# Nanobody variants against a DinB family protein

The target is a DinB family protein from Actinomycetes.

Target sequence: MMMAESPTKEQLVKYLQELRDTVLWKLDGLDEYDLRRPLTPTGTSLLGMVKHLADDEFSYFGETFGRPVTDLPWIEGRDSGDQADMFARADESVADIVGWYRSSWEHAAQTLATRDLDAPGVVTWWTHQSVTLGRILLHMAVETARHVGQMDILRESVDGAVGLYADNTNIAPVDHAAHRARVQAIADGFRRS

Starting nanobody: QVQLVESGGGLVQPGGSLRLSCAASGRGFPYLGINWVRQPPGKGLEWVSGISSFGTDTTYADSVEGRFTIIRDNDKKMVYLQMTSLKTEDTAVYYCAKGYPLGNRLILDYEGQGTQVTVSS

Predicted structure:
Amino acid sequence: MMMAESPTKEQLVKYLQELRDTVLWKLDGLDEYDLRRPLTPTGTSLLGMVKHLADDEFSYFGETFGRPVTDLPWIEGRDSGDQADMFARADESVADIVGWYRSSWEHAAQTLATRDLDAPGVVTWWTHQSVTLGRILLHMAVETARHVGQMDILRESVDGAVGLYADNTNIAPVDHAAHRARVQAIADGFRRS
Amino acid sequence: QVQLVESGGGLVQPGGSLRLSCAASGRGFPYLGINWVRQPPGKGLEWVSGISSFGTDTTYADSVEGRFTIIRDNDKKMVYLQMTSLKTEDTAVYYCAKGYPLGNRLILDYEGQGTQVTVSS
């Protein structure tokens, strides 16, 4: 028997799903090399971000509510300091990593379908460990949004592709080269000599 | 990494039944969606059926809907394709594959040799 969802829960789930879809959209059209390579001096990669978000979803929606997952291939390397949750290993395909992320959505949905926003959970690695599902749902929406924003910039650095969502880029149709040159010229007026 | 091995093919008459098996090994299998794809003689791959990681969603190509059933058993690390009312057009090598939609594409990742299904009188 299905229970009616609160309007707040419905909205938070909707926003989280739009963000998740955007995470995957930021991968579309790139080759294996560009998906895997580090795009920052600290080693951030697009597939690494997806894997990290999968780990976050399994932890916050699963483990926190007594539904741990124990057979994820990166756990030993994550816990040993190899940061195995932060990059695509050579023996992990794009299909594996995207699949694990999509599976984390299905896993989270089981928690969300059976619990109200007031439902208690425990995050063992936070200073204040007692949480509610509502707080976790908000936390994951914020976490995913922050990482989508990082992926927006990373994607643009690879091939110039931009946009807020697959069906709404929210980008003004301007001469971007001319705009960039104008911004650069202004900044040049502040160069130190 | 998850490896997938197909079995259960054979020769069967039209109207017959057959159950294909996909045995998985490696960590992470419960968290991957699995698909069956097939390659008819002299043709390219065509998608047959898919099942989500927790079995909550199953999908079928129009040509097999109502005749084939995809089932998974995560405890045994198995996926099955139960085929009934087989037609000569179902003759193909069948593969199980990891894969998901990504944008407008379906990414499929399969490594097995496949299992031959031959439907003939």

Every structure and binding outcome here is predicted by computation, and none is measured.

1. The first variant puts K98E into the binder (numbered sequentially along the chain, not by an antibody scheme). The starting design has no reliable placement on the target, so what K98 touches is unknown. The variant is predicted to bind more weakly, and K98 stays. Its placement is also uncertain, leaving no contacts to explain the cost of reversing the charge.

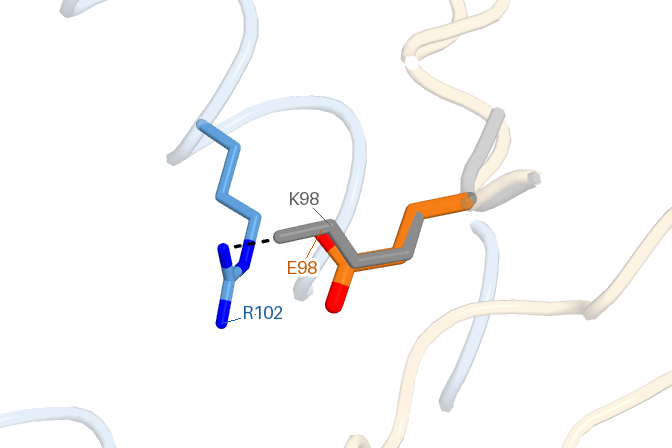
K98E near target R102, with the old binder laid onto the new pose, the old side chain in gray, the new one in orange and the target in blue. Only one of the repeated predictions is pictured each time, with dashes for its possible hydrogen bonds; the description keeps to bonds found in a majority of the models.

2. P101E replaces a binder proline whose contacts are likewise unknown. Predicted binding is stronger, making this the best design so far. The nanobody now has a defined position, with E101 forming a salt bridge and a backbone hydrogen bond to target R102. The benefit may come from giving that arginine a polar partner, from freeing the backbone of proline's constraints, or both.

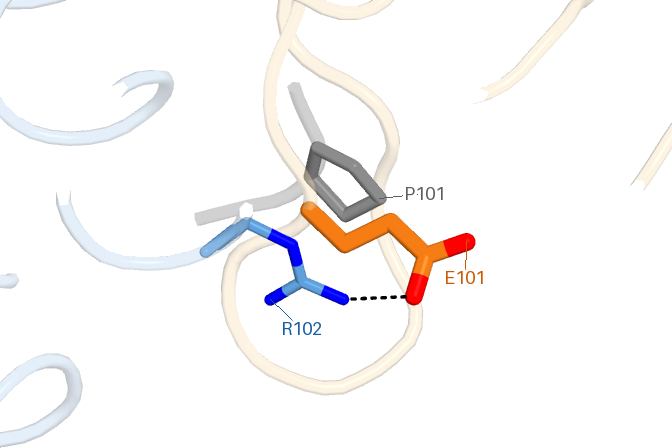
P101E shown with target R102.

3. Binder Y31 rests against target F58, V69, D71 and L72 and makes a backbone hydrogen bond to target S103. Substituting lysine, Y31K, brings a large predicted loss. The complex no longer has a dependable arrangement, probably because a flexible, charged chain is a poor replacement for an aromatic ring among mostly hydrophobic neighbors.

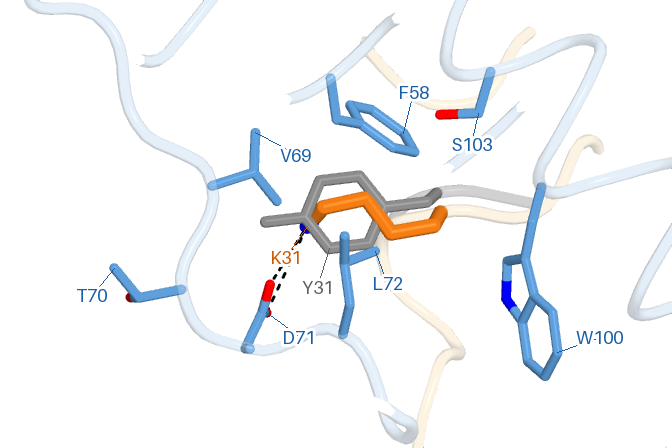
Y31K among target F58, V69, D71, L72, W100 and S103.

4. F54L changes a binder phenylalanine that lies against target E106 and H107, with a backbone hydrogen bond to E106. Predicted binding is about the same, and F54 is retained. Leucine keeps both interactions with target E106 and touches Q110 in place of H107, which suggests that the ring is dispensable here.

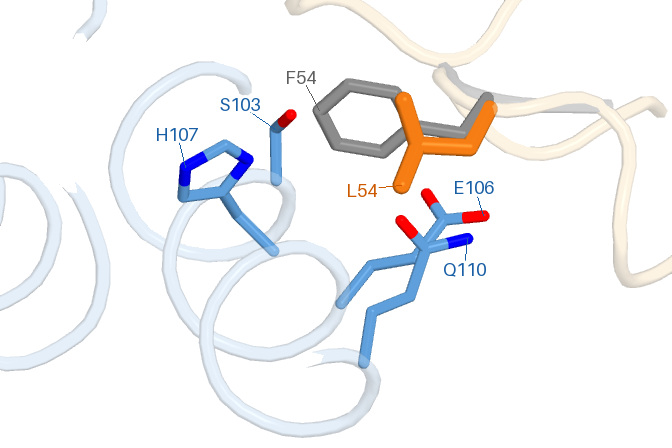
F54L beside target S103, E106, H107 and Q110.

5. Y100R puts arginine where a binder tyrosine contacts target A95, V98 and R102. This variant is predicted to bind much more weakly, so it is set aside. No convincing binding mode remains. A positive charge plausibly fits badly against alanine and valine, especially with the target's own arginine close by.

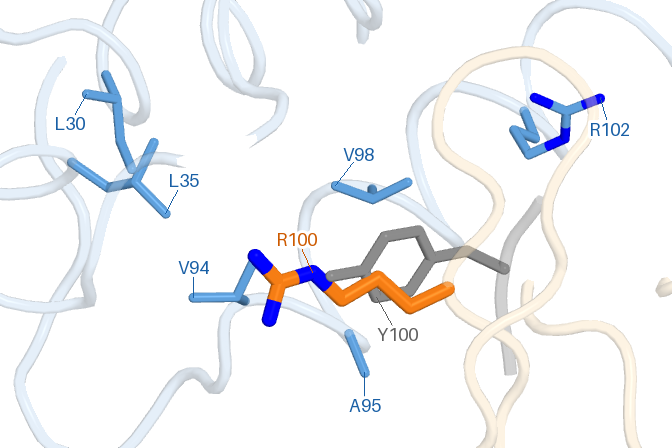
Y100R with target L30, L35, V94, A95, V98 and R102.

6. Y100L gives leucine the same tyrosine's place against target A95, V98 and R102. The result is a predicted gain, and Y100L joins P101E in the best design so far. L100 nestles against target V94, A95 and V98, a nonpolar patch that likely suits an aliphatic side chain. Elsewhere, binder V2 gains a backbone hydrogen bond to target D96, binder Y31 a hydrogen bond to target D71, and binder L102 a contact with target L27. Binder R27 and G28 give up their salt bridge and backbone hydrogen bond, respectively, to target D71, so the gain may reflect a wider adjustment.

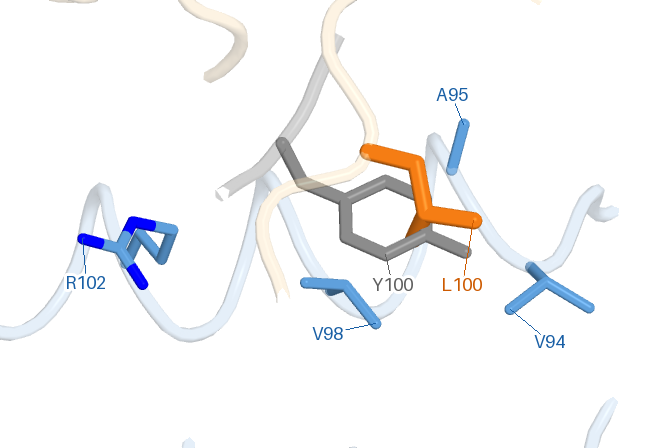
Y100L with target V94, A95, V98 and R102.

7. Y31N shortens the binder tyrosine that now touches target F58, V69, D71, L72 and W100 and hydrogen bonds to D71. The substitution is predicted to weaken binding sharply and is dropped. The nanobody's position becomes uncertain. Asparagine can form hydrogen bonds, but it probably lacks the reach and nonpolar surface to cover this patch.

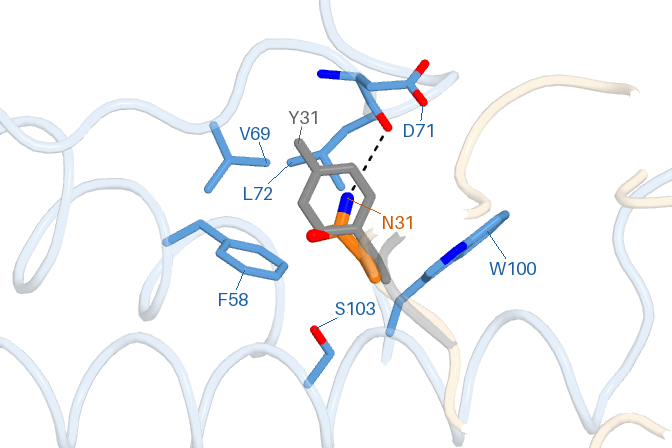
Y31N among target F58, V69, D71, L72, W100 and S103.

8. Binder S53 hydrogen bonds to target S103 and E106, with a backbone hydrogen bond to E106 as well. With histidine there, S53H, predicted binding is far weaker, so serine stays. The variant cannot be placed reliably, perhaps because the ring is too bulky for a spot where a small hydroxyl sits close to the target helix.

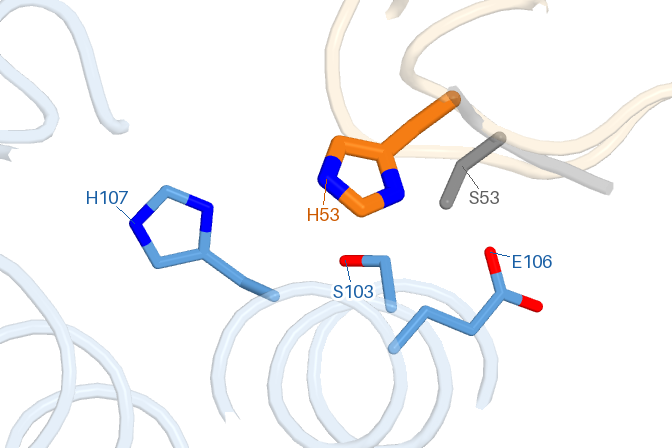
S53H next to target S103, E106 and H107.

9. Y31H offers a different ring in place of the binder tyrosine that meets target F58, V69, D71, L72 and W100. The predicted loss is large, and Y31 remains. Histidine still touches target V69, D71 and L72 and hydrogen bonds to D71, but misses F58 and W100. Binder S53 picks up packing against target S103, while binder V2 loses its bond to target D96 and binder L102 its contact with target V98. The hydrogen bond to D71 thus seems insufficient without contact with the target's aromatic residues.

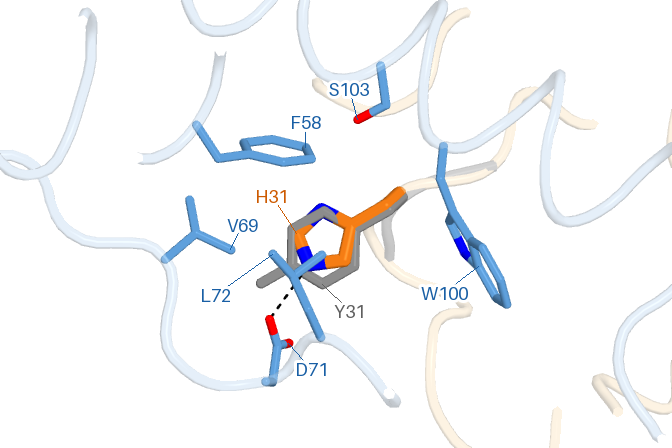
Y31H with target F58, V69, D71, L72, W100 and S103.

10. Y31R places a long, positive side chain where the binder tyrosine contacts target D71 and its hydrophobic neighbors. The variant is predicted to bind far more weakly than the best design so far. It has no well-defined position on the target. Arginine could in principle pair with the aspartate, but that prospect apparently does not make up for the lost ring.

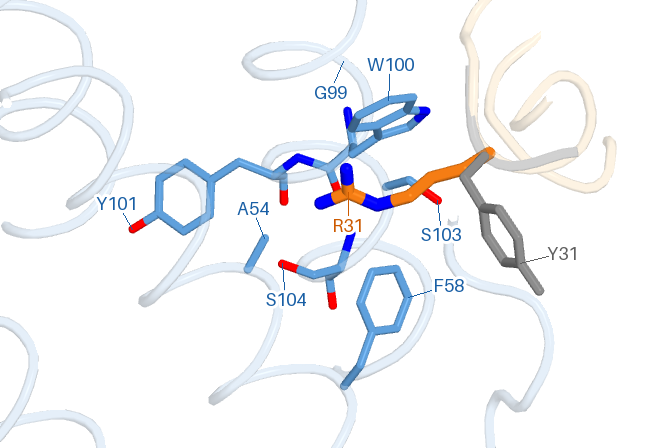
Y31R laid onto the earlier design's pose, near target A54, F58, W100, Y101 and S103.

11. S53D swaps in aspartate for the binder serine that hydrogen bonds to target S103 and E106. A large predicted loss follows, and the substitution is not kept. The model yields no trustworthy contacts. A carboxylate cannot donate hydrogen bonds as the hydroxyl does, and it would probably be repelled by target E106.

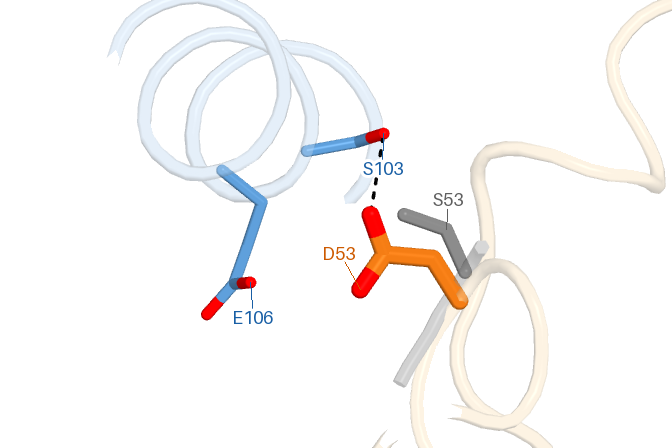
S53D beside target S103 and E106.

12. Binder E101 lies against target R102 and forms a salt bridge with it, and E101Q removes its charge while preserving its shape. Predicted binding is essentially unchanged, and E101 is carried forward. Glutamine still leans on the arginine and makes a backbone hydrogen bond to it. The earlier gain from P101E may therefore owe more to this contact, or to removing proline, than to charge.

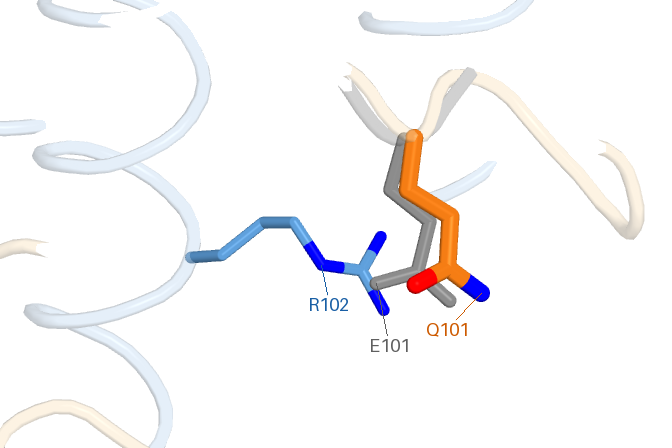
E101Q shown with target R102.

13. Y31M sets a flexible, nonpolar side chain in the binder tyrosine's place among target F58, V69, D71, L72 and W100. It is predicted to weaken binding greatly, leaving the best design so far as it is. No clear arrangement of the complex emerges. Hydrophobicity alone appears inadequate, since methionine supplies neither the flat ring nor the hydroxyl.

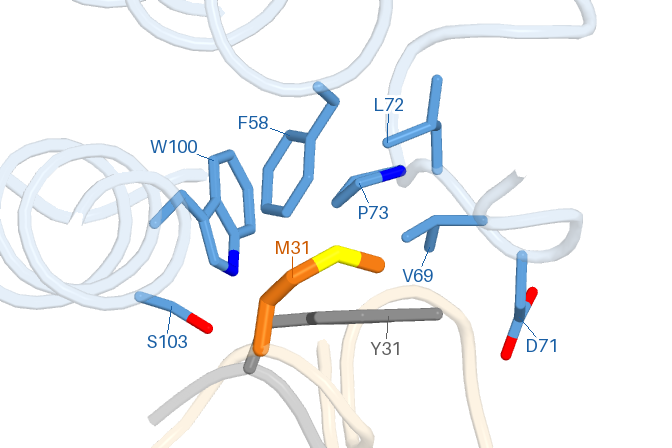
Y31M among target F58, V69, D71, L72, P73 and W100.

14. Y31D introduces an acid where the binder tyrosine hydrogen bonds to target D71 and covers the nonpolar residues around it. Predicted binding is much weaker, and tyrosine is retained. The binding mode is again unresolved. Aspartate likely leaves the hydrophobic patch uncovered while bringing a like charge near target D71.

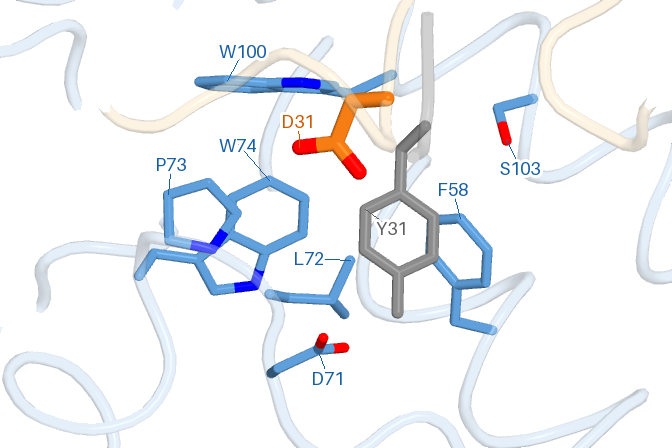
Y31D laid onto the earlier design's pose, near target F58, D71, L72, W74 and W100.

15. L100V trims the binder leucine that sits against target V94, A95 and V98. This variant is predicted to bind more weakly, so L100 stays. Valine touches target A95, V98, G99 and R102 but no longer V94. Binder R27 and G28 regain their bonds to target D71, while the hydrogen bonds from binder V2 to target D96 and binder Y31 to target D71 disappear. Binder Q1 trades its backbone hydrogen bond with target D91 for simple packing. Much of the adjustment seen with Y100L is undone, suggesting that leucine's fit against target V94 helps seat the nanobody.

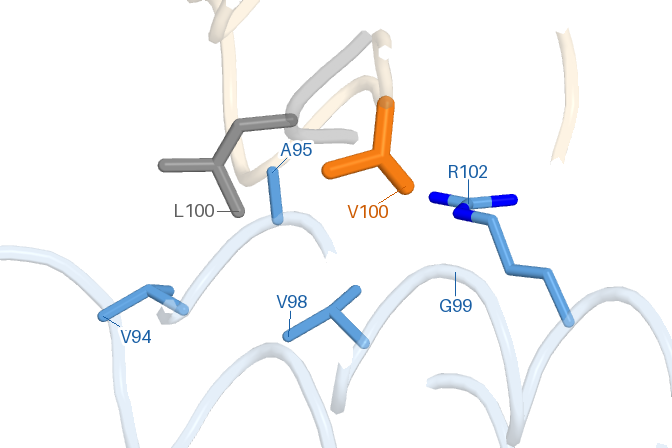
L100V with target V94, A95, V98, G99 and R102.

16. P30Q replaces a binder proline that makes no consistent contact with the target. The variant is predicted to bind more tightly and becomes the best design so far. Q30 hydrogen bonds to target D71, the loop residue that binder Y31 also engages. That added bond is a likely reason, although a less constrained backbone may contribute.

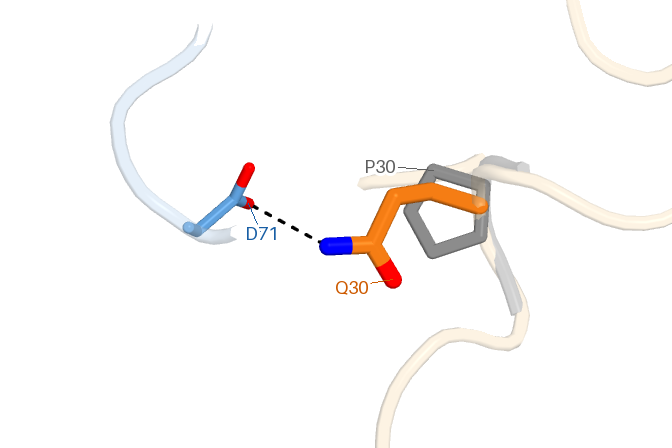
P30Q next to target D71.

17. G28F adds an aromatic side chain to a binder glycine that has a backbone hydrogen bond to target W100. The outcome is a large predicted loss, and glycine is kept. F28 touches target P73, but the bond to W100 is gone, as are hydrogen bonds from binder Q1, V2 and R27 to target D91, D96 and P73, respectively. The bulk probably pushes this loop and the nearby N-terminus out of position.

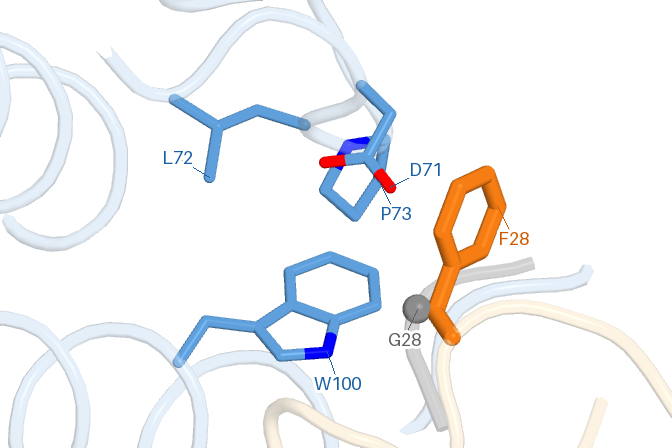
G28F with target D71, L72, P73 and W100.

The best design overall is variant 16, which carries P30Q, Y100L and P101E. It is predicted to bind far more tightly than the starting nanobody, and its interface is modelled with confidence.

Final sequence: QVQLVESGGGLVQPGGSLRLSCAASGRGFQYLGINWVRQPPGKGLEWVSGISSFGTDTTYADSVEGRFTIIRDNDKKMVYLQMTSLKTEDTAVYYCAKGLELGNRLILDYEGQGTQVTVSS

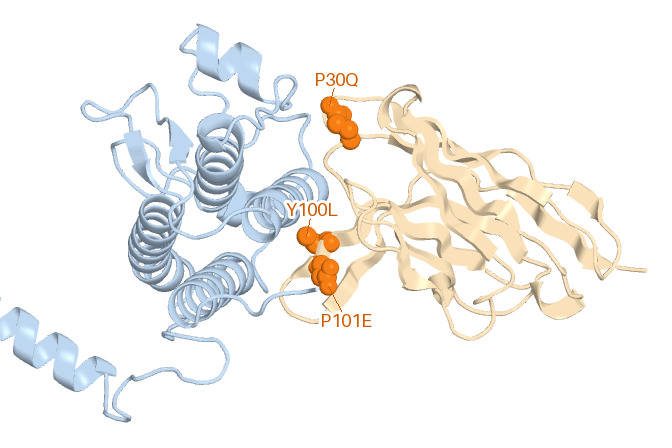
The whole final complex, with the target in pale blue, the binder in pale orange and the side chains that differ from the start as orange spheres.

Against this target, the predictions favor well-fitted hydrophobic contacts flanked by polar ones. Binder position 31 calls for tyrosine, whose ring reaches target F58, V69, L72 and W100 while it hydrogen bonds to D71. Position 100 does best with leucine against target V94, A95 and V98. Small residues are preferred where the binder comes close: serine at 53, facing target S103 and E106, and glycine at 28, beside target W100. Glutamine at 30 adds a partner for target D71. There is more freedom at 101, where glutamate or glutamine can meet target R102, and at 54, where phenylalanine and leucine fare alike.

The final model also pairs binder R27 with target D91 and E92, binder K98 with target D96, and binder R105 with target D28. Of these salt-bridging binder residues only K98 is varied, and its partner may explain the predicted loss from K98E. The predictions argue against that charge reversal, against charged, smaller or non-aromatic replacements at 31, and against arginine or valine in place of leucine at 100. They also disfavor bulk at 28, bulk or negative charge at 53, and proline at 30 or 101.